# Editing an antibody Fv against the cytochrome bc1 Rieske subunit

The target is the Rieske iron-sulfur subunit of the cytochrome bc1 complex from Streptomycetaceae.

Target sequence: MSDHPATRRTVLQSAAVASVACLGLSACGGPKPMPETDLGSPEQVPVGGAKVFPEQRVIVAQPAKGSFKAFSARCTHQGCVVGGNVDSHGVVTCPCHGSRFNTATGAVVQGPADAPLDTVPVRVRGGKLIAGGAQG

Starting Fv, with each chain numbered sequentially: VH: EVQLVESGAEVKKPGASVKVSCKASGYTFTKYFITWVRQAPGQGLEWMGWILPKIGLTNYAQRLQGRVTMTTDTSTSTAYMELRSLRSDDTAVYYCARRYYSRSPGGGIYLDPWGQGTLVTVSS VL: DIQMTQSPSSLSASVGDRVTITCRASQSVINFFNWYQQKPGKAPKLLISAASNLQSGVPSRFSGSGSGTDFTLTISSLQPDDFATYYCQQLWDGSQTFGQGTKLEIK

Nothing here has been measured at the bench: all structures and effects on binding are a model's predictions.

## Round 1: heavy p.Ile55Asp

Heavy p.Ile55Asp sharply reduces predicted binding. In the parent, this CDR-H2 isoleucine rests against target Gln110, whereas the variant cannot be placed reliably on the target. Aspartate removes nonpolar surface and brings a charge that may be costly to shield from water.

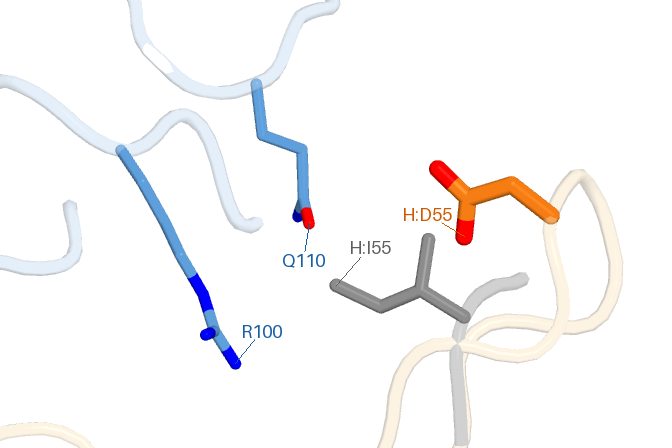
Heavy p.Ile55Asp near target Arg100 and Gln110, with the old side chain gray, the new one orange and target residues blue. In every panel, a dashed line is a polar contact in that particular model; some don't hold up in repeat predictions, and the text doesn't count them.

## Round 2: heavy p.Tyr101Arg

With heavy p.Tyr101Arg, the design ranks far worse. The CDR-H3 tyrosine lies against target Cys80, Cys96 and His97, and no dependable complex emerges once it is replaced. A long, flexible cation is probably a poor match for these sulfur-containing and aromatic side chains.

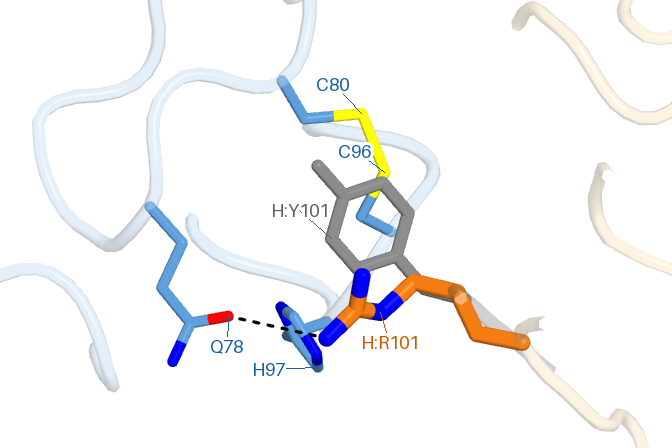
Heavy p.Tyr101Arg with target Gln78, Cys80, Cys96 and His97.

## Round 3: heavy p.Ile55Leu and p.Tyr101Phe

Together, heavy p.Ile55Leu and p.Tyr101Phe greatly reduce predicted binding. Both look conservative: one moves a branch point beside target Gln110, and the other removes a hydroxyl from the ring at target Cys80, Cys96 and His97. Yet the pose becomes uncertain, and we cannot tell which edit is responsible.

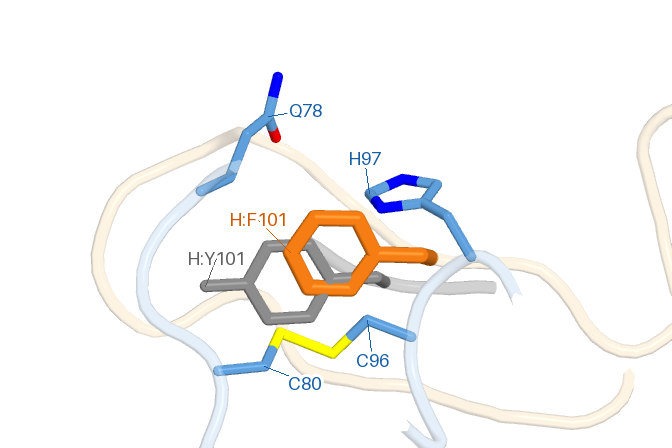
Heavy p.Tyr101Phe beside target Gln78, Cys80, Cys96 and His97.

## Round 4: heavy p.Leu52Phe

Heavy p.Leu52Phe ranks far below the parent. The CDR-H2 leucine only grazes target Gly98, and the variant has no trustworthy placement. A rigid ring may be hard to accommodate in this parent's arrangement, though so light a contact explains little.

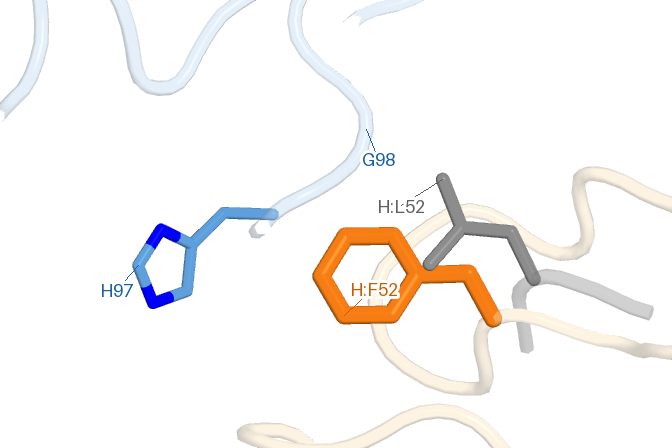
Heavy p.Leu52Phe near target His97 and Gly98.

## Round 5: heavy p.Ser104Gly

Predicted binding is essentially unchanged by heavy p.Ser104Gly. Neither residue keeps a contact with the target from this CDR-H3 position. Neighbouring heavy Arg103 loses its hydrogen bond to target Gln78, which suggests that this bond contributes little. Serine stays.

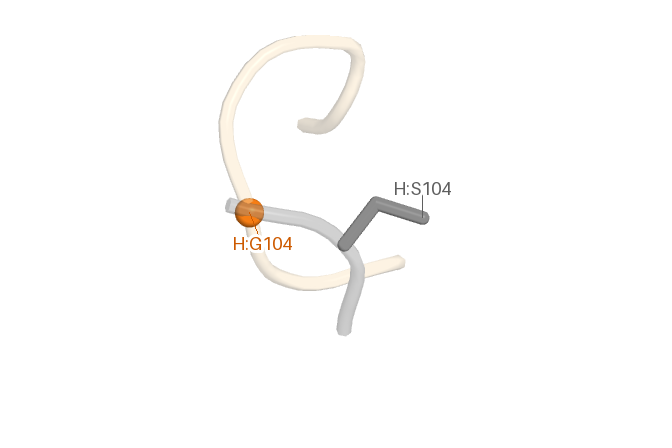
Heavy p.Ser104Gly, with no target residue close enough to draw.

## Round 6: heavy p.Phe33Pro and light p.Trp92Phe

Pairing heavy p.Phe33Pro with light p.Trp92Phe gives a design that ranks worse. Heavy Phe33, in CDR-H1, covers target Gly98. Light Trp92, in CDR-L3, spans target Val52, Pro54 and Val81 through Gly84, and forms a backbone-to-backbone hydrogen bond with Gly84.

The variant's pose is unresolved. Proline could distort its loop, and phenylalanine offers less surface than tryptophan, so either edit might account for the loss.

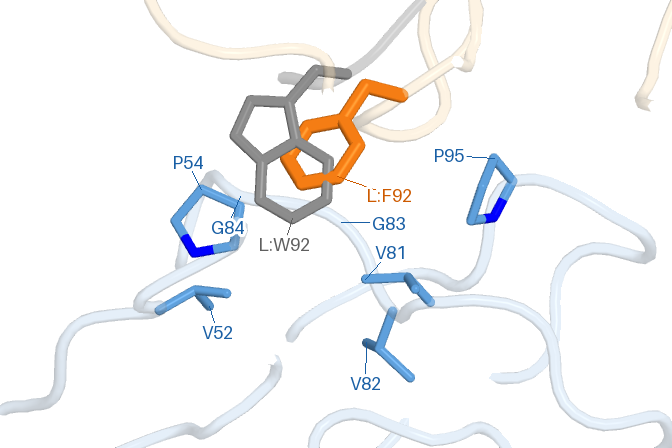
Light p.Trp92Phe with target Val52, Pro54, Val81 through Gly84, and Pro95.

## Round 7: light p.Asp93Ser

Light p.Asp93Ser brings a large drop in predicted binding. The aspartate just brushes target Gly84 and Asn85, yet with serine there is no convincing complex. The contacts do not explain this, although aspartate might help shape the loop that presents light Trp92.

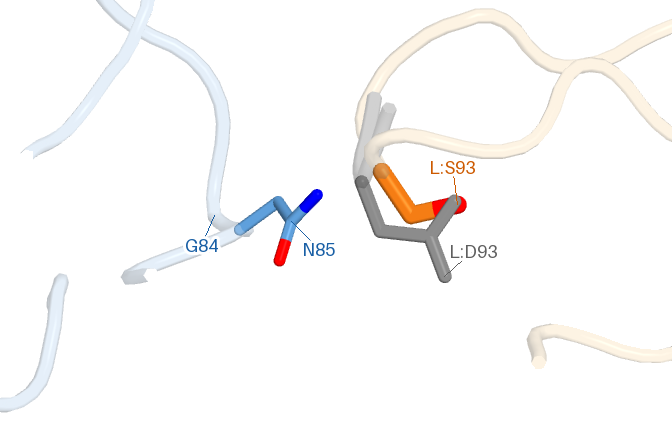
Light p.Asp93Ser near target Gly84 and Asn85, with the variant overlaid on the parent's pose.

## Round 8: heavy p.Arg99Ser and light p.Ser28Gly

The combination of heavy p.Arg99Ser and light p.Ser28Gly ranks far worse. In the parent, heavy Arg99 of CDR-H3 lies against target Pro95 and hydrogen-bonds to its backbone, while light Ser28 of CDR-L1 hydrogen-bonds to target Glu55. Serine lacks arginine's reach and glycine has no hydroxyl, so both interactions are at risk. No reliable pose remains, and the two effects cannot be separated.

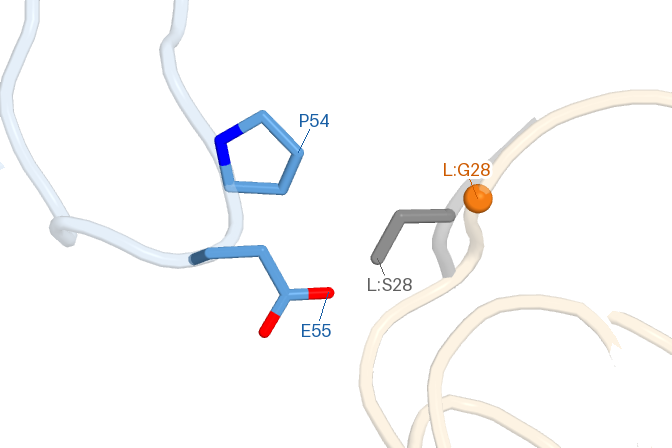
Light p.Ser28Gly near target Pro54 and Glu55, with the variant overlaid on the parent's pose.

## Round 9: heavy p.Tyr101Trp

Predicted binding is heavily reduced by heavy p.Tyr101Trp. Where tyrosine meets target Cys80, Cys96 and His97, the larger indole yields no credible docking. Aromatic character is evidently not enough, and space may be limited. The starting design is still the parent.

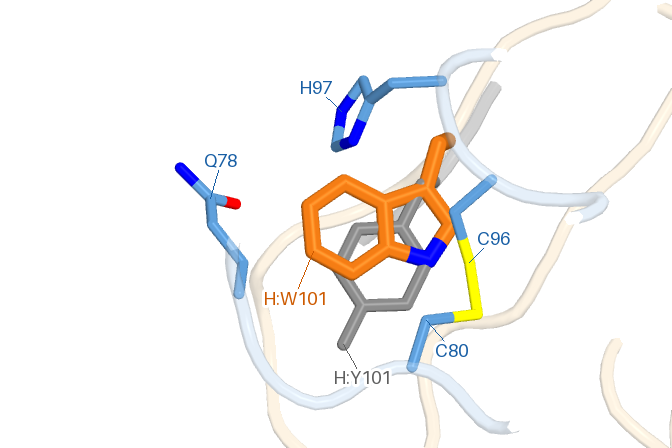
Heavy p.Tyr101Trp with target Gln78, Cys80, Cys96 and His97.

## Round 10: light p.Ile30Thr

Light p.Ile30Thr ranks about level with the parent. The CDR-L1 isoleucine touches target Pro54, and threonine keeps that contact while also meeting Glu55. The site seems to tolerate a smaller, more polar residue without benefiting, and the edit is not kept.

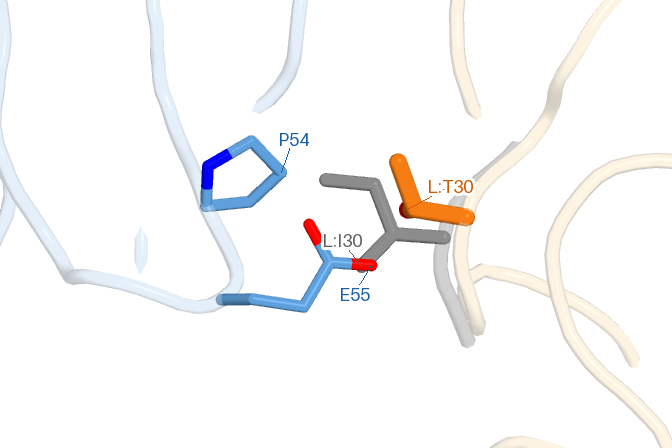
Light p.Ile30Thr beside target Pro54 and Glu55, with the parent overlaid on the new pose.

## Round 11: heavy p.Phe33Gln and p.Tyr101Val

Heavy p.Phe33Gln and p.Tyr101Val together improve predicted binding, and this design becomes the parent. Heavy Gln33 trades the ring's contact with target Gly98 for a hydrogen bond to the backbone of Cys96. Heavy Val101 keeps target Cys96 and His97 but no longer reaches Cys80.

The Fv also shifts. Heavy Trp50 now meets target His97 and Gly98, and heavy Leu57 reaches Gly98. Meanwhile heavy Ile55 leaves target Gln110, heavy Arg103 loses its bond to target Gln78, and light Phe32 leaves target Val81. Trimming both rings plausibly lets the heavy chain settle around target Cys96 through Gly98, but neither edit can be credited alone.

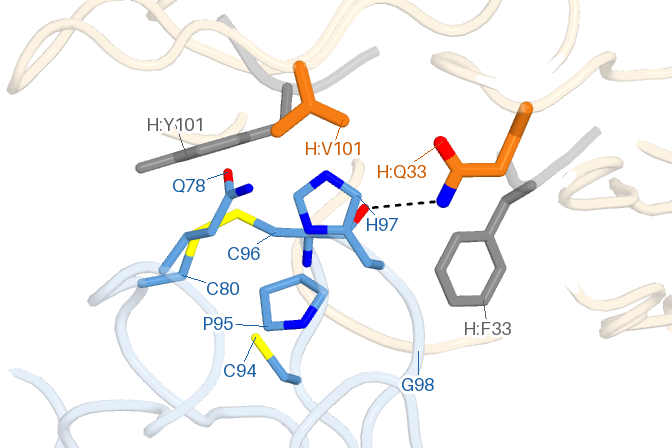
Heavy p.Tyr101Val and p.Phe33Gln with target Gln78, Cys80 and Cys94 through Gly98.

## Round 12: light p.Gln96Thr

Against the new parent, light p.Gln96Thr ranks worse. Neither side chain at this CDR-L3 position holds a contact with the target, so the effect is probably indirect. Light Phe32 regains target Val81, but heavy Trp50 loses target His97, and heavy Arg99 loses a hydrogen bond to the target's Cys96 backbone. The glutamine may help support the neighbouring heavy-chain residues.

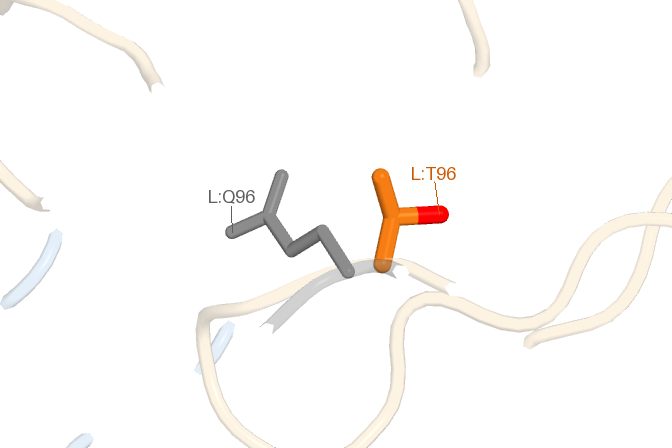
Light p.Gln96Thr, with no target residue near enough to show.

## Round 13: light p.Ile30Tyr

Predicted binding is improved by light p.Ile30Tyr, which is carried forward. Tyrosine preserves isoleucine's contact with target Pro54 and adds a hydrogen bond to Lys51. Aromatic rings sit well against proline, and the longer side chain reaches a partner that threonine did not.

Nearby, light Gln27 gains a hydrogen bond to target Asn85. Light Trp92 recovers its contact with target Val52 and its backbone bond to Gly84, while letting go of Val81, and heavy Trp50 loses target His97. The benefit may therefore come from a better seating of the light chain as a whole.

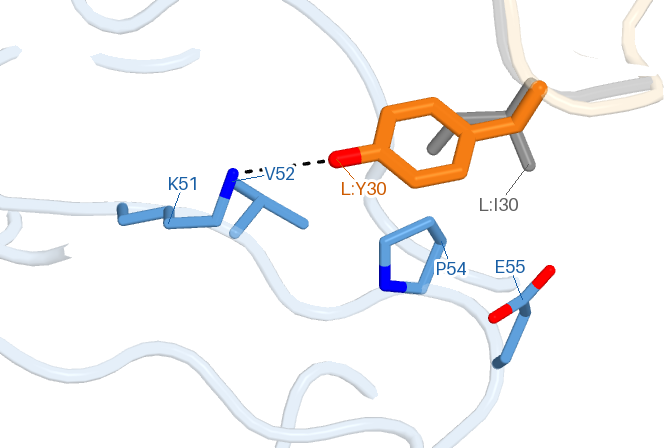
Light p.Ile30Tyr with target Lys51, Val52, Pro54 and Glu55, the parent overlaid on the new pose.

## Round 14: heavy p.Arg99Glu and light p.Trp92Phe

Combining heavy p.Arg99Glu with light p.Trp92Phe puts the design far behind the parent, without a dependable pose. Glutamate reverses the charge and cannot donate arginine's hydrogen bond to the backbone of target Pro95. Phenylalanine replaces an indole that covers target Val52, Pro54, Gly83 and Gly84, at a residue that also hydrogen-bonds to Gly84 and Asn85. Either change could be damaging.

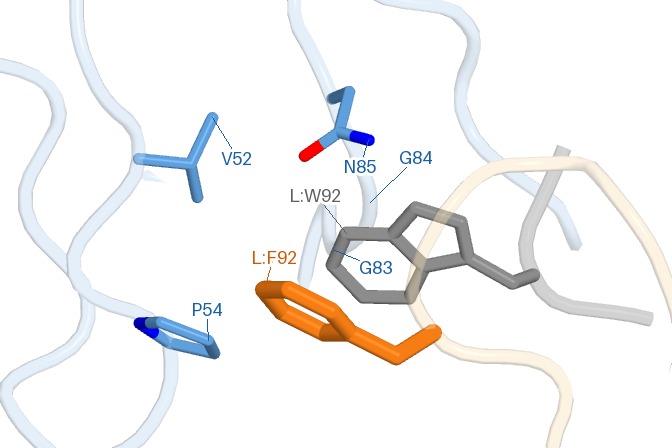
Light p.Trp92Phe with target Val52, Pro54, Gly83, Gly84 and Asn85.

## Round 15: heavy p.Arg99Gly

On its own, heavy p.Arg99Gly reduces predicted binding. The hydrogen bond to the backbone of target Pro95 disappears, glycine makes no lasting contact, and the Fv moves. Heavy Gln33 switches its bond from the target's Cys96 backbone to His97, and heavy Trp50 and Leu57 both leave target Gly98.

Heavy Trp50 regains target His97, and the backbone of heavy Lys31 bonds to target Gln78, but these do not compensate. The arginine appears to hold the heavy chain in register.

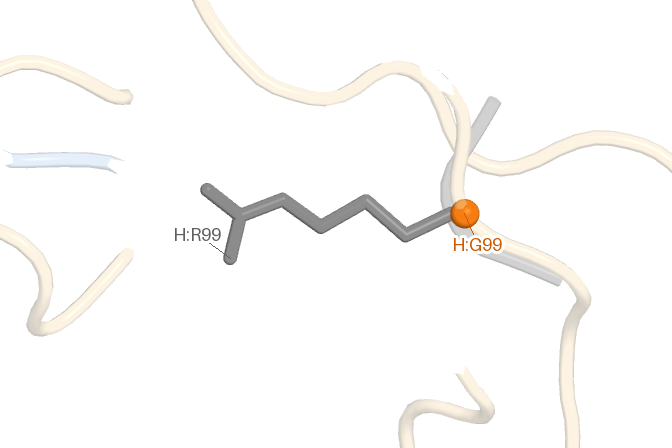
Heavy p.Arg99Gly, with the parent overlaid on the new pose and no target residue close enough to draw.

## Round 16: heavy p.Leu52Tyr

Heavy p.Leu52Tyr ranks better than the parent and is kept. Leucine by now lies against target His97 and Pro112, and tyrosine has the same partners. Its flat face may fit those rings more fully, although the contacts alone do not establish why it helps.

Phenylalanine fared badly here in round 4, when leucine only skimmed target Gly98. The intervening shift may have made room for a ring, or the hydroxyl may matter, and these rounds cannot distinguish the two.

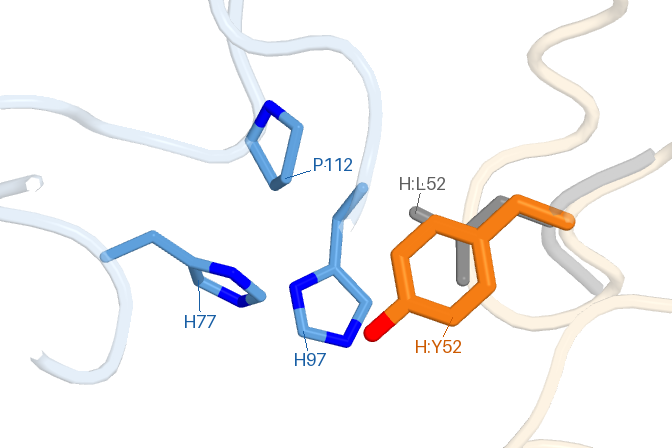
Heavy p.Leu52Tyr with target His77, His97 and Pro112.

## The resulting design

The best design carries heavy p.Phe33Gln, p.Leu52Tyr and p.Tyr101Val, plus light p.Ile30Tyr. It ranks far better than the start, and its interface is predicted with confidence.

Final sequence: VH: EVQLVESGAEVKKPGASVKVSCKASGYTFTKYQITWVRQAPGQGLEWMGWIYPKIGLTNYAQRLQGRVTMTTDTSTSTAYMELRSLRSDDTAVYYCARRYVSRSPGGGIYLDPWGQGTLVTVSS VL: DIQMTQSPSSLSASVGDRVTITCRASQSVYNFFNWYQQKPGKAPKLLISAASNLQSGVPSRFSGSGSGTDFTLTISSLQPDDFATYYCQQLWDGSQTFGQGTKLEIK

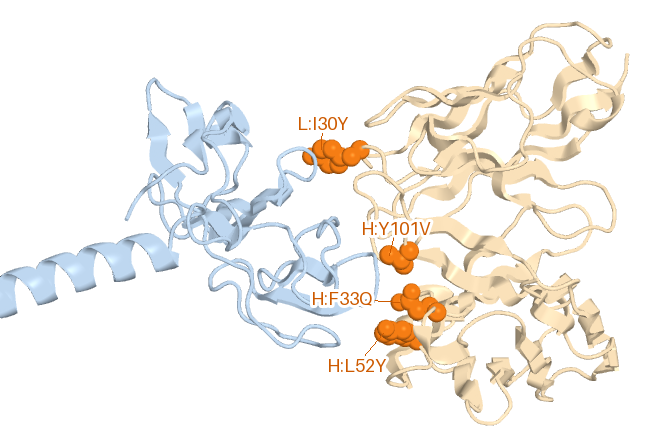
The final complex, with the target pale blue, the Fv pale orange and the side chains that differ from the start as orange spheres.

## What this target wants from a binder

The predictions favor a close fit around target Pro95 through Gly98. Heavy Arg99 supplies a long hydrogen-bond donor to the backbone of Pro95 and Cys96, flanked by the nonpolar heavy Val101 and Ile109 and light Phe32. Compact heavy Val101 is favored in company with heavy Gln33, though the glutamine's hydrogen bond is not evident in the final model. In CDR-H2, aromatic and aliphatic side chains do the work: heavy Trp50 and Leu57 cover target Gly98, Tyr52 meets target His97 and Pro112, and Ile55 also touches Pro112.

On the light-chain side, the models favor large aromatics around target Pro54. Light Tyr30 rests on Pro54 and Glu55, its bond to Lys51 no longer apparent. Light Trp92 spans target Val52, Pro54, Gly83 and Gly84, with hydrogen bonds to Gly84 and Asn85, and light Gln27 also bonds to Asn85. Keeping the tryptophan is prudent, though it was never replaced alone.

The predictions argue against removing heavy Arg99 and, at least in the starting pose, against aspartate at heavy 55, phenylalanine at heavy 52, and arginine or tryptophan at heavy 101. They also favor retaining light Asp93 and Gln96, whose replacement reduces predicted binding even though they make little or no contact with the target.